Biochemist: The target is an SgcJ/EcaC family oxidoreductase from Myxococcia: MTNEAKDLKAIERLREADVAASKAYDAEGLAALFTDDAVALGPGQPPVRGIAAIRAGLRRMVASLDIEVLDYKETFEETLLFGDTAVEWGRIEGTERPRGGVEVSTSRVHVMRVLRRLPDGSWRIHRTIYAPAAAQEDR

The starting nanobody, numbered sequentially, is: QVQLVESGGGLVQPGRSLRLSCAASGYSLRFNTLAWYRQAPGKQRELVASIDSFVMTKYADSVKGRFTISRDNGKNTVYLQMNSLKPEDTAVYYCNVRYLDYWGQGTQVTVSS

Computed backbone of the complex, before any changes:
């Protein structure tokens, strides 16, 4: 297996861990996917700097959820490797229902992120930015 | 179809409170920054409060300490608790998904002196 193929496989495991933790509302599992000095950027908000602030935000987010997740998907259109750094972009889409309810809603954001390889060969999210995406698909 | 529907507006005396609600259908608000804007007659629409998916909030200086934005993702709803209302808070209040063209029709808030 080439060095690039090993790195792409490790990045795929990061994505799988992200999806699993997101579906499970596992704030600690999500936080573990970030570097200690990670920065998260959202629309119209100050940067969230460092793992302590990111963990706190993730805990608040999962504590606010009273929904049934029917589907959660990350689709990365492109992943570019530059040694121990990767840049990827795509979208995150979810399908949810209020607990005990019937009306299904979808959610959609565009995402771009910078990933870093750690000394043990695993990969983490170093920088992430997300932007709102309309419900209708792009052409 | 994506709809945002505001409710909870009305006529109140100064010093009283109102709670506005904005319920979304056809679109899950979970990943979005949600905002309340207001527009008084003859004025430009202004941002009142916003709340992101990490539940971090921002407020206009004129409403800090009096208004609280919150979200309930399970009900796909954003709220604005408005305490200590003043005549200058009189406006039509709109909810919005920030940076998307999803707006409600607005709810009137009138604070009589």
């Amino acid at each position: 297996m080439t060095n690039e193929a090993k790195d792409l496989k490790a990045i795929e495991r990061l994505r799988e861990a992200d999806v699993a933790a997101s579906k499970a509302y596992d704030a600690e599992g999500l936080a573990a996917l970030f570097t200690d000095d990670a920065v998260a950027l959202g629309p119209g908000q100050p940067p969230v700097r460092g793992i302590a602030a990111i963990r706190a935000g993730l805990r608040r987010m999962v504590a606010s959820l009273d929904i049934e997740v029917l589907d959660y998907k990350e689709t990365f259109e492109e992943t570019l490797l530059f040694g121990d750094t990767a840049v990827e972009w795509g979208r995150i889409e979810g399908t949810e229902r209020p607990r005990g309810g019937v009306e299904v809603s979808t959610s959609r954001v565009h995402v771009m992120r910078v990933l870093r390889r750690l000394p043990d060969g695993s990969w983490r999210i170093h920088r992430t930015i997300y932007a709102p995406a309309a419900a209708q698909e792009d052409r | 179809q994506v709809q945002l529907v505001e409710s909870g507006g009305g006529l109140v005396q100064p010093g009283r409170s109102l709670r506005l609600s904005c319920a979304a259908s056809g679109y899950s608000l979970r990943f979005n920054t949600l905002a309340w804007y207001r527009q008084a007659p003859g004025k430009q629409r202004e941002l009142v409060a916003s709340i992101d998916s990490f539940v971090m909030t921002k407020y206009a200086d004129s409403v800090k300490g009096r208004f609280t934005i919150s979200r309930d993702n399970g009900k796909n709803t954003v709220y604005l608790q408005m305490n200590s209302l003043k005549p200058e808070d009189t406006a039509v209040y709109y909810c919005n998904v920030r940076y998307l063209d999803y707006w409600g029709q607005g709810t009137q808030v009138t604070v009589s002196s």

Structural biologist: Every structure and binding effect here is computed rather than measured.

Biochemist: What does Tyr27Phe do in the nanobody's CDR1?

Structural biologist: Computed binding goes down. Tyr27 hydrogen-bonds to the backbone of target Arg108 and Ala133 and rests against Ala134 and Ala135. The variant has no reliable pose, but phenylalanine lacks only the hydroxyl, so that group probably matters.

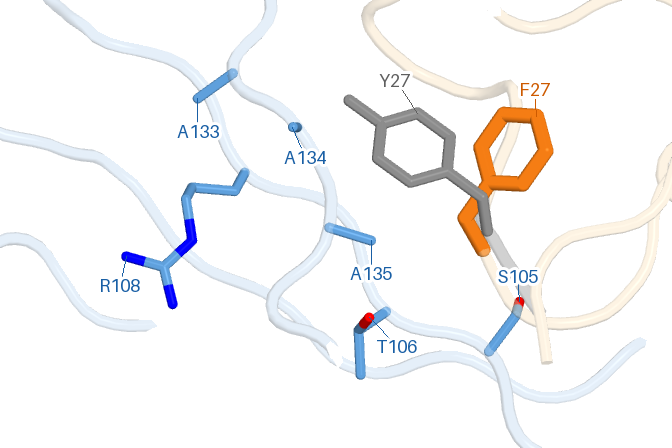
Tyr27Phe near target Arg108 and Ala133 to Ala135, with the old side chain gray, the new one orange and target residues blue. Dashes in these pictures mark polar contacts in a single prediction; the discussion ignores those that don't recur across predictions.

Biochemist: And Phe31Ser, in the same loop?

Structural biologist: Predicted binding is weaker. Phe31 lies against target Ile92, Ser107 and Val109. Small, polar serine would presumably leave this largely hydrophobic patch uncovered, though its placement is uncertain.

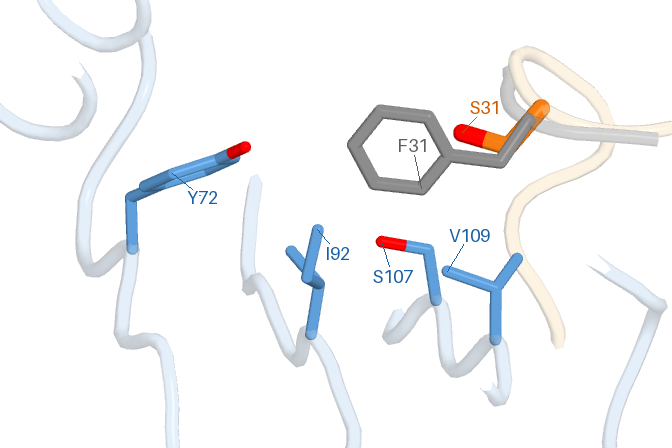
Phe31Ser with target Ile92, Ser107 and Val109.

Biochemist: What about Leu100Val in CDR3?

Structural biologist: It is computed to be favorable and becomes the template, the design that later edits build on. Leucine touches target Pro132, Ala133 and Ala134; valine keeps just the alanines. Binder Asn32 now reaches Pro132 and binder Ser25 hydrogen-bonds to target Glu103, although binder Ser28 and Asn73 each lose a contact. The shorter side chain may let neighboring loops settle better.

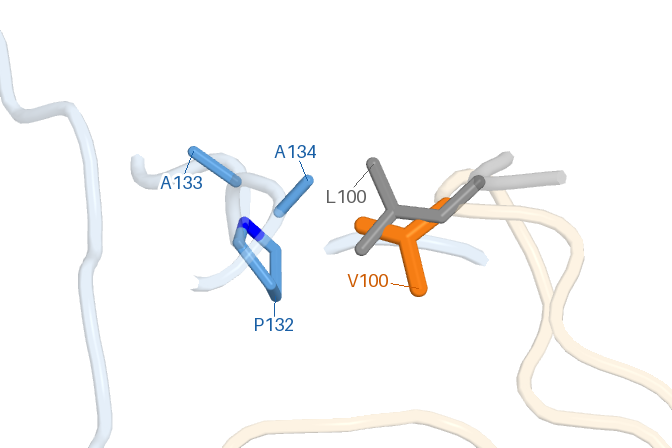
Leu100Val with target Pro132, Ala133 and Ala134.

Biochemist: How does Arg30Trp fare in CDR1?

Structural biologist: Computed binding goes down sharply. Arg30 forms a salt bridge with target Glu96 and touches target Tyr25. Tryptophan is bulky and cannot supply the charge, a plausible cause, though no dependable pose emerges.

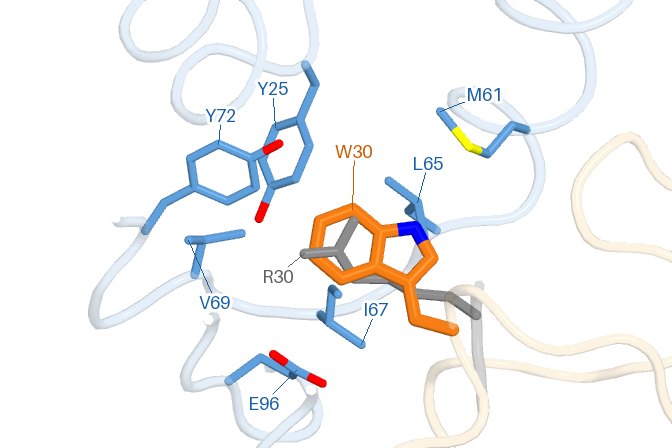
Arg30Trp with target Tyr25 and Glu96.

Biochemist: Suppose the edit is Tyr27Arg?

Structural biologist: That variant is predicted to bind far more weakly, with no trustworthy geometry. The template's tyrosine bonds to the backbone of target Ala133 and lies along the next two alanines. Arginine can donate hydrogen bonds too, but its flexible, charged chain probably suits that surface poorly.

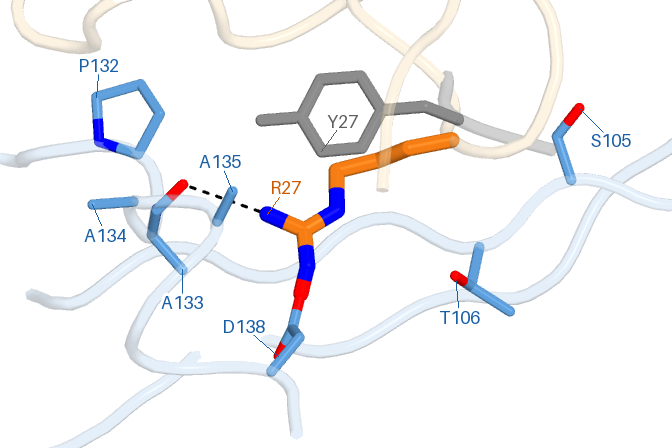
Tyr27Arg with target Ala133, Ala134 and Ala135.

Biochemist: In CDR2, what comes of Ser53Trp?

Structural biologist: It is computed to be strongly unfavorable. Ser53 hydrogen-bonds to target Tyr130. Tryptophan removes the hydroxyl and may be too large, though the model cannot place this variant with confidence.

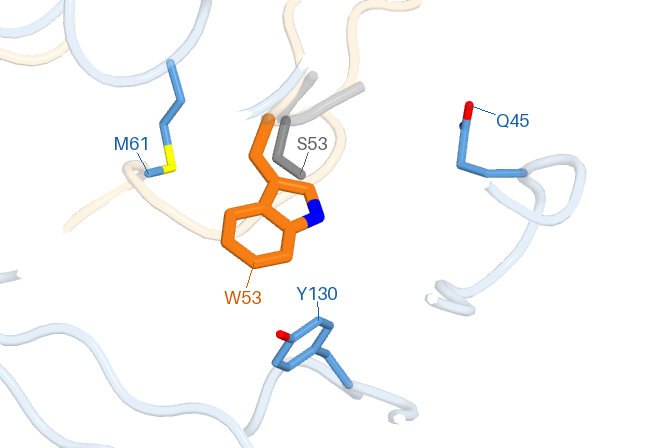
Ser53Trp with target Gln45, Met61 and Tyr130.

Biochemist: And Tyr99Phe in CDR3?

Structural biologist: Predicted binding is stronger, so Phe99 joins Val100 in the template. Tyrosine touches target Pro43 and hydrogen-bonds to the Gly44 backbone, whereas phenylalanine packs against both. Binder Tyr102 gains contact with target Ala134, while binder Ser25 loses its packing against target Glu103. Here the ring seems more useful than the hydroxyl.

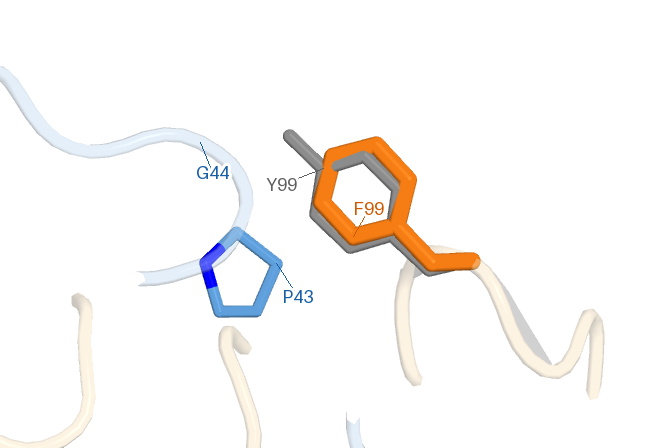
Tyr99Phe with target Pro43 and Gly44.

Biochemist: What happens with Ser53Arg?

Structural biologist: Computed binding goes down a long way. Arginine touches target Tyr130 but loses serine's hydrogen bond. Despite new contacts from binder Asn73 and Val100, binder Gly26 loses its bonds to target Thr106, and binder Ser28 its packing against Glu96. As with tryptophan, a large residue may not fit.

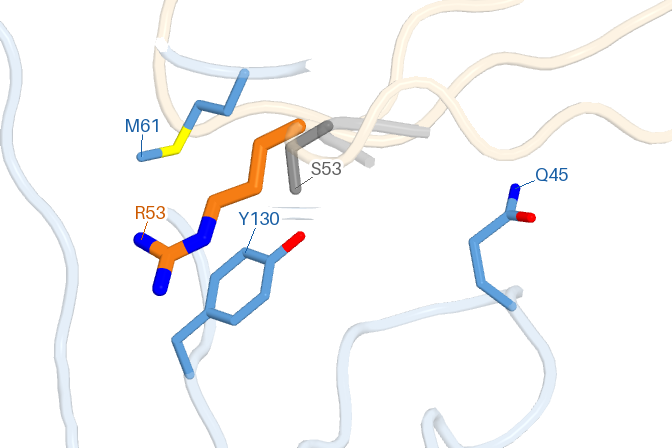
Ser53Arg with target Gln45, Met61 and Tyr130.

Biochemist: What if Val100Leu restores leucine, now beside Phe99?

Structural biologist: The design is predicted to bind more weakly. Leucine gains target Pro132 but gives up Ala134. Binder Asn32 loses Pro132, and binder Gly26 its bonds to Thr106, suggesting that leucine nudges CDR1 aside.

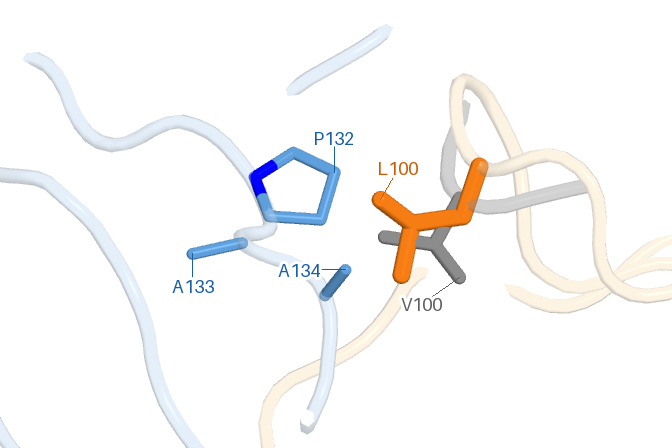
Val100Leu with target Pro132, Ala133 and Ala134.

Biochemist: How about Tyr27Met?

Structural biologist: Predicted binding is much weaker, and the pose is unresolved. Methionine is hydrophobic but has neither a ring to lay along target Ala133 to Ala135 nor a hydroxyl for the Ala133 backbone. The three substitutions together suggest that both features count.

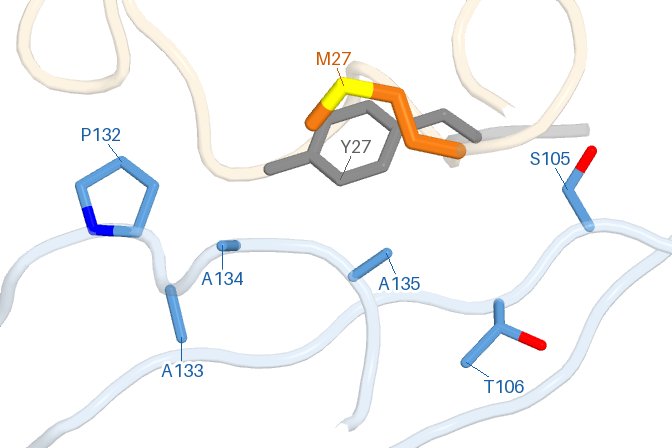
Tyr27Met with target Ala133, Ala134 and Ala135.

Biochemist: And Val100Ala?

Structural biologist: That edit is computed to be highly unfavorable. No reliable pose shows why, but a single methyl probably cannot cover target Ala133 and Ala134 as valine does. Valine seems to sit between too little bulk and too much.

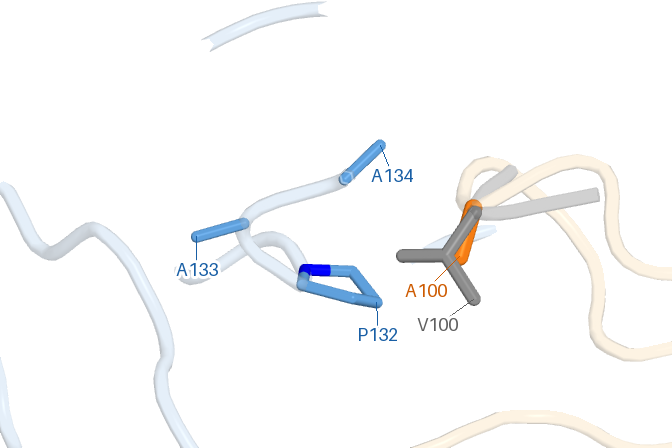
Val100Ala with target Pro132, Ala133 and Ala134.

Biochemist: What does Asn32Asp do in CDR1?

Structural biologist: Computed binding goes down steeply. Both side chains touch target Pro132, and binder Phe99 now does too. But binder Gly26 loses its backbone pairing with Thr106, and binder Tyr27 loses its Ala133 bond and Ala134 contact. With the shape nearly unchanged, a negative charge beside nonpolar proline may be what unsettles the loop.

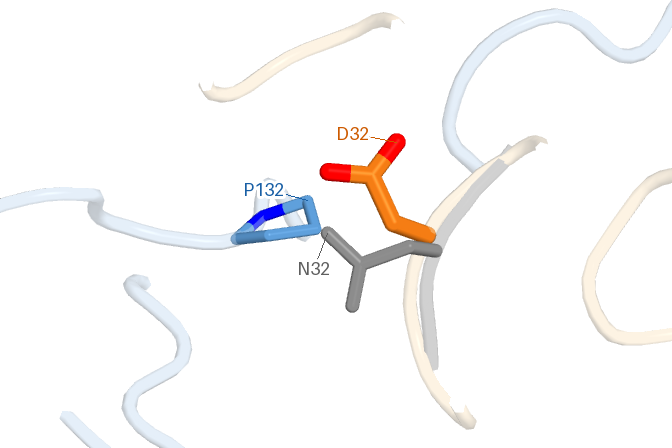
Asn32Asp with target Pro132.

Biochemist: Next door, what about Phe31Val?

Structural biologist: Predicted binding is weaker. Phenylalanine spans target Ser107 and Val109, while valine reaches only Val109. Binder Arg30 trades packing against Ile67 and Glu96 for Leu65, and binder Val100 picks up Pro132. Taken with the serine result, this suggests a need for size as well as hydrophobicity.

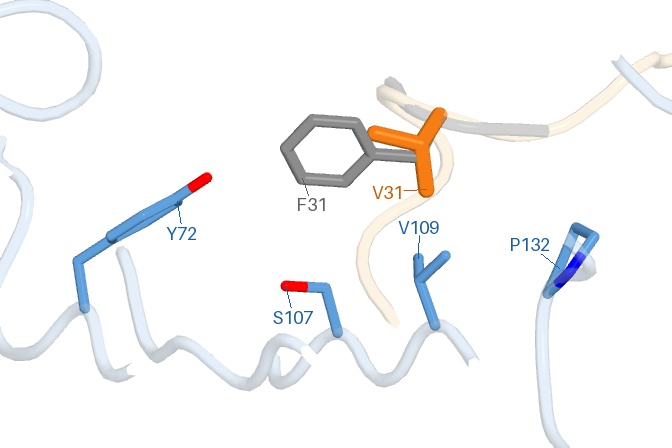
Phe31Val with target Ser107 and Val109.

Biochemist: Does Val55Ile in CDR2 change anything?

Structural biologist: It is computed to be unfavorable. Both residues lean on target Arg60, so the contacts don't explain the difference.

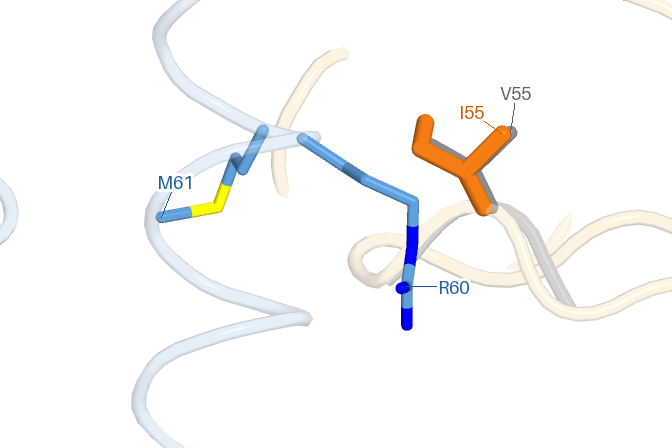
Val55Ile with target Arg60 and Met61.

Biochemist: How does Ser28Tyr turn out in CDR1?

Structural biologist: The variant is predicted to bind much more weakly. Ser28 hydrogen-bonds to target Glu96, touches it and Ser107, and pairs its backbone with Thr106. So close to the target's strands, a ring probably lacks room, although its position is uncertain.

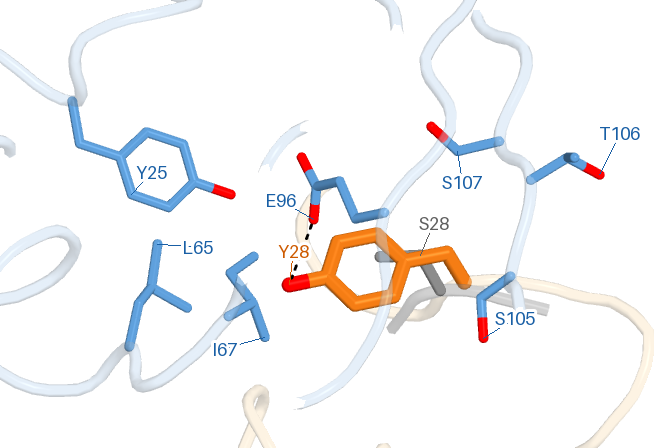
Ser28Tyr with target Glu96, Thr106 and Ser107.

Biochemist: And Ser28Ala?

Structural biologist: Computed binding goes up, and Ala28 enters the template. Alanine gives up the hydrogen bond to target Glu96 and the Ser107 contact, but still touches Glu96 and pairs with the Thr106 backbone. Binder Ser25 regains packing against target Glu103. Small size apparently matters more than the hydroxyl, whose bond may not repay the cost of shedding water.

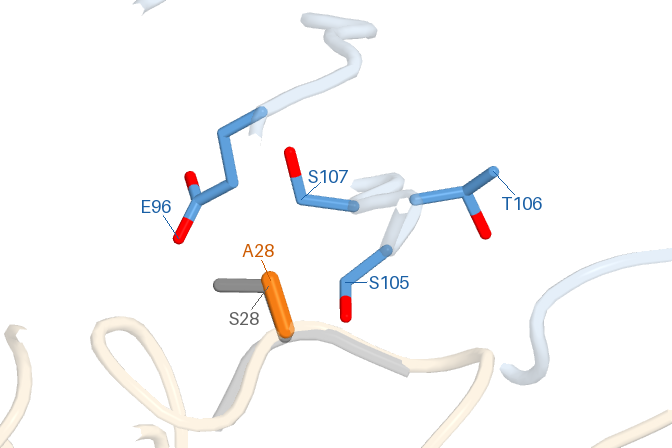
Ser28Ala with target Glu96, Thr106 and Ser107.

Biochemist: What is the effect of Arg30Asn?

Structural biologist: Predicted binding is far weaker, with no convincing pose. Arg30 lies against target Leu65 and Ile67 while forming its salt bridge with Glu96. Asparagine is short and, like tryptophan, neutral, so charge and reach both seem important.

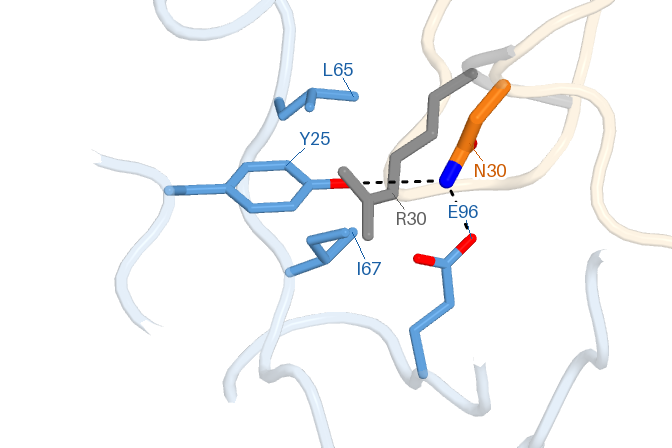
Arg30Asn with target Leu65, Ile67 and Glu96.

Biochemist: Which design comes out best overall?

Structural biologist: The one carrying Ser28Ala + Tyr99Phe + Leu100Val. It has a confidently modelled interface and is predicted to bind far more tightly than the start: QVQLVESGGGLVQPGRSLRLSCAASGYALRFNTLAWYRQAPGKQRELVASIDSFVMTKYADSVKGRFTISRDNGKNTVYLQMNSLKPEDTAVYYCNVRFVDYWGQGTQVTVSS

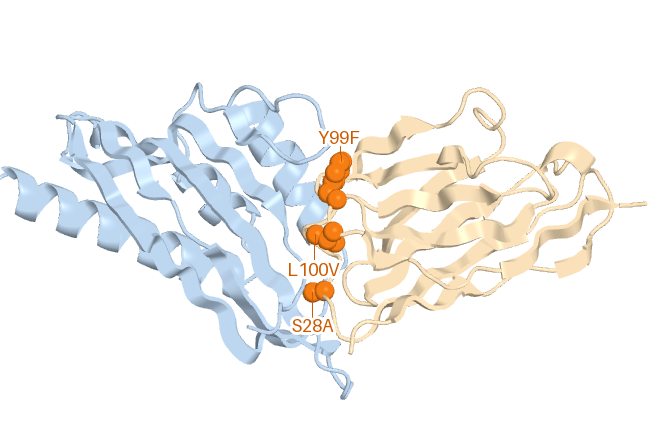
The final complex, with the target pale blue, the binder pale orange and side chains differing from the start as orange spheres.

Biochemist: So what does this target want from a binder?

Structural biologist: In CDR1, the predictions favor tyrosine at 27 for target Ala133 to Ala135, and a small alanine at 28, where the loop's backbone pairs with target Thr106. They favor arginine at 30 for target Glu96, a large hydrophobic ring at 31 over target Ser107 and Val109, and neutral asparagine at 32 beside target Pro132.

In CDR2, they prefer a small serine at 53, bonded to target Tyr130, and valine over isoleucine at 55. Binder Phe54 also covers target Val48, Gly57, Leu58 and Met61, though no trial tests it. In CDR3, they favor phenylalanine at 99 against target Pro43 and Gly44, and mid-sized valine at 100.

They count against bulk at binder positions 28 and 53, a negative charge at 32, shrinking 31, going larger or smaller at 100, and giving up Tyr27 or Arg30. Each hydroxyl needs judging on its own: predicted binding benefits from keeping the one at 27 and from removing those at 28 and 99.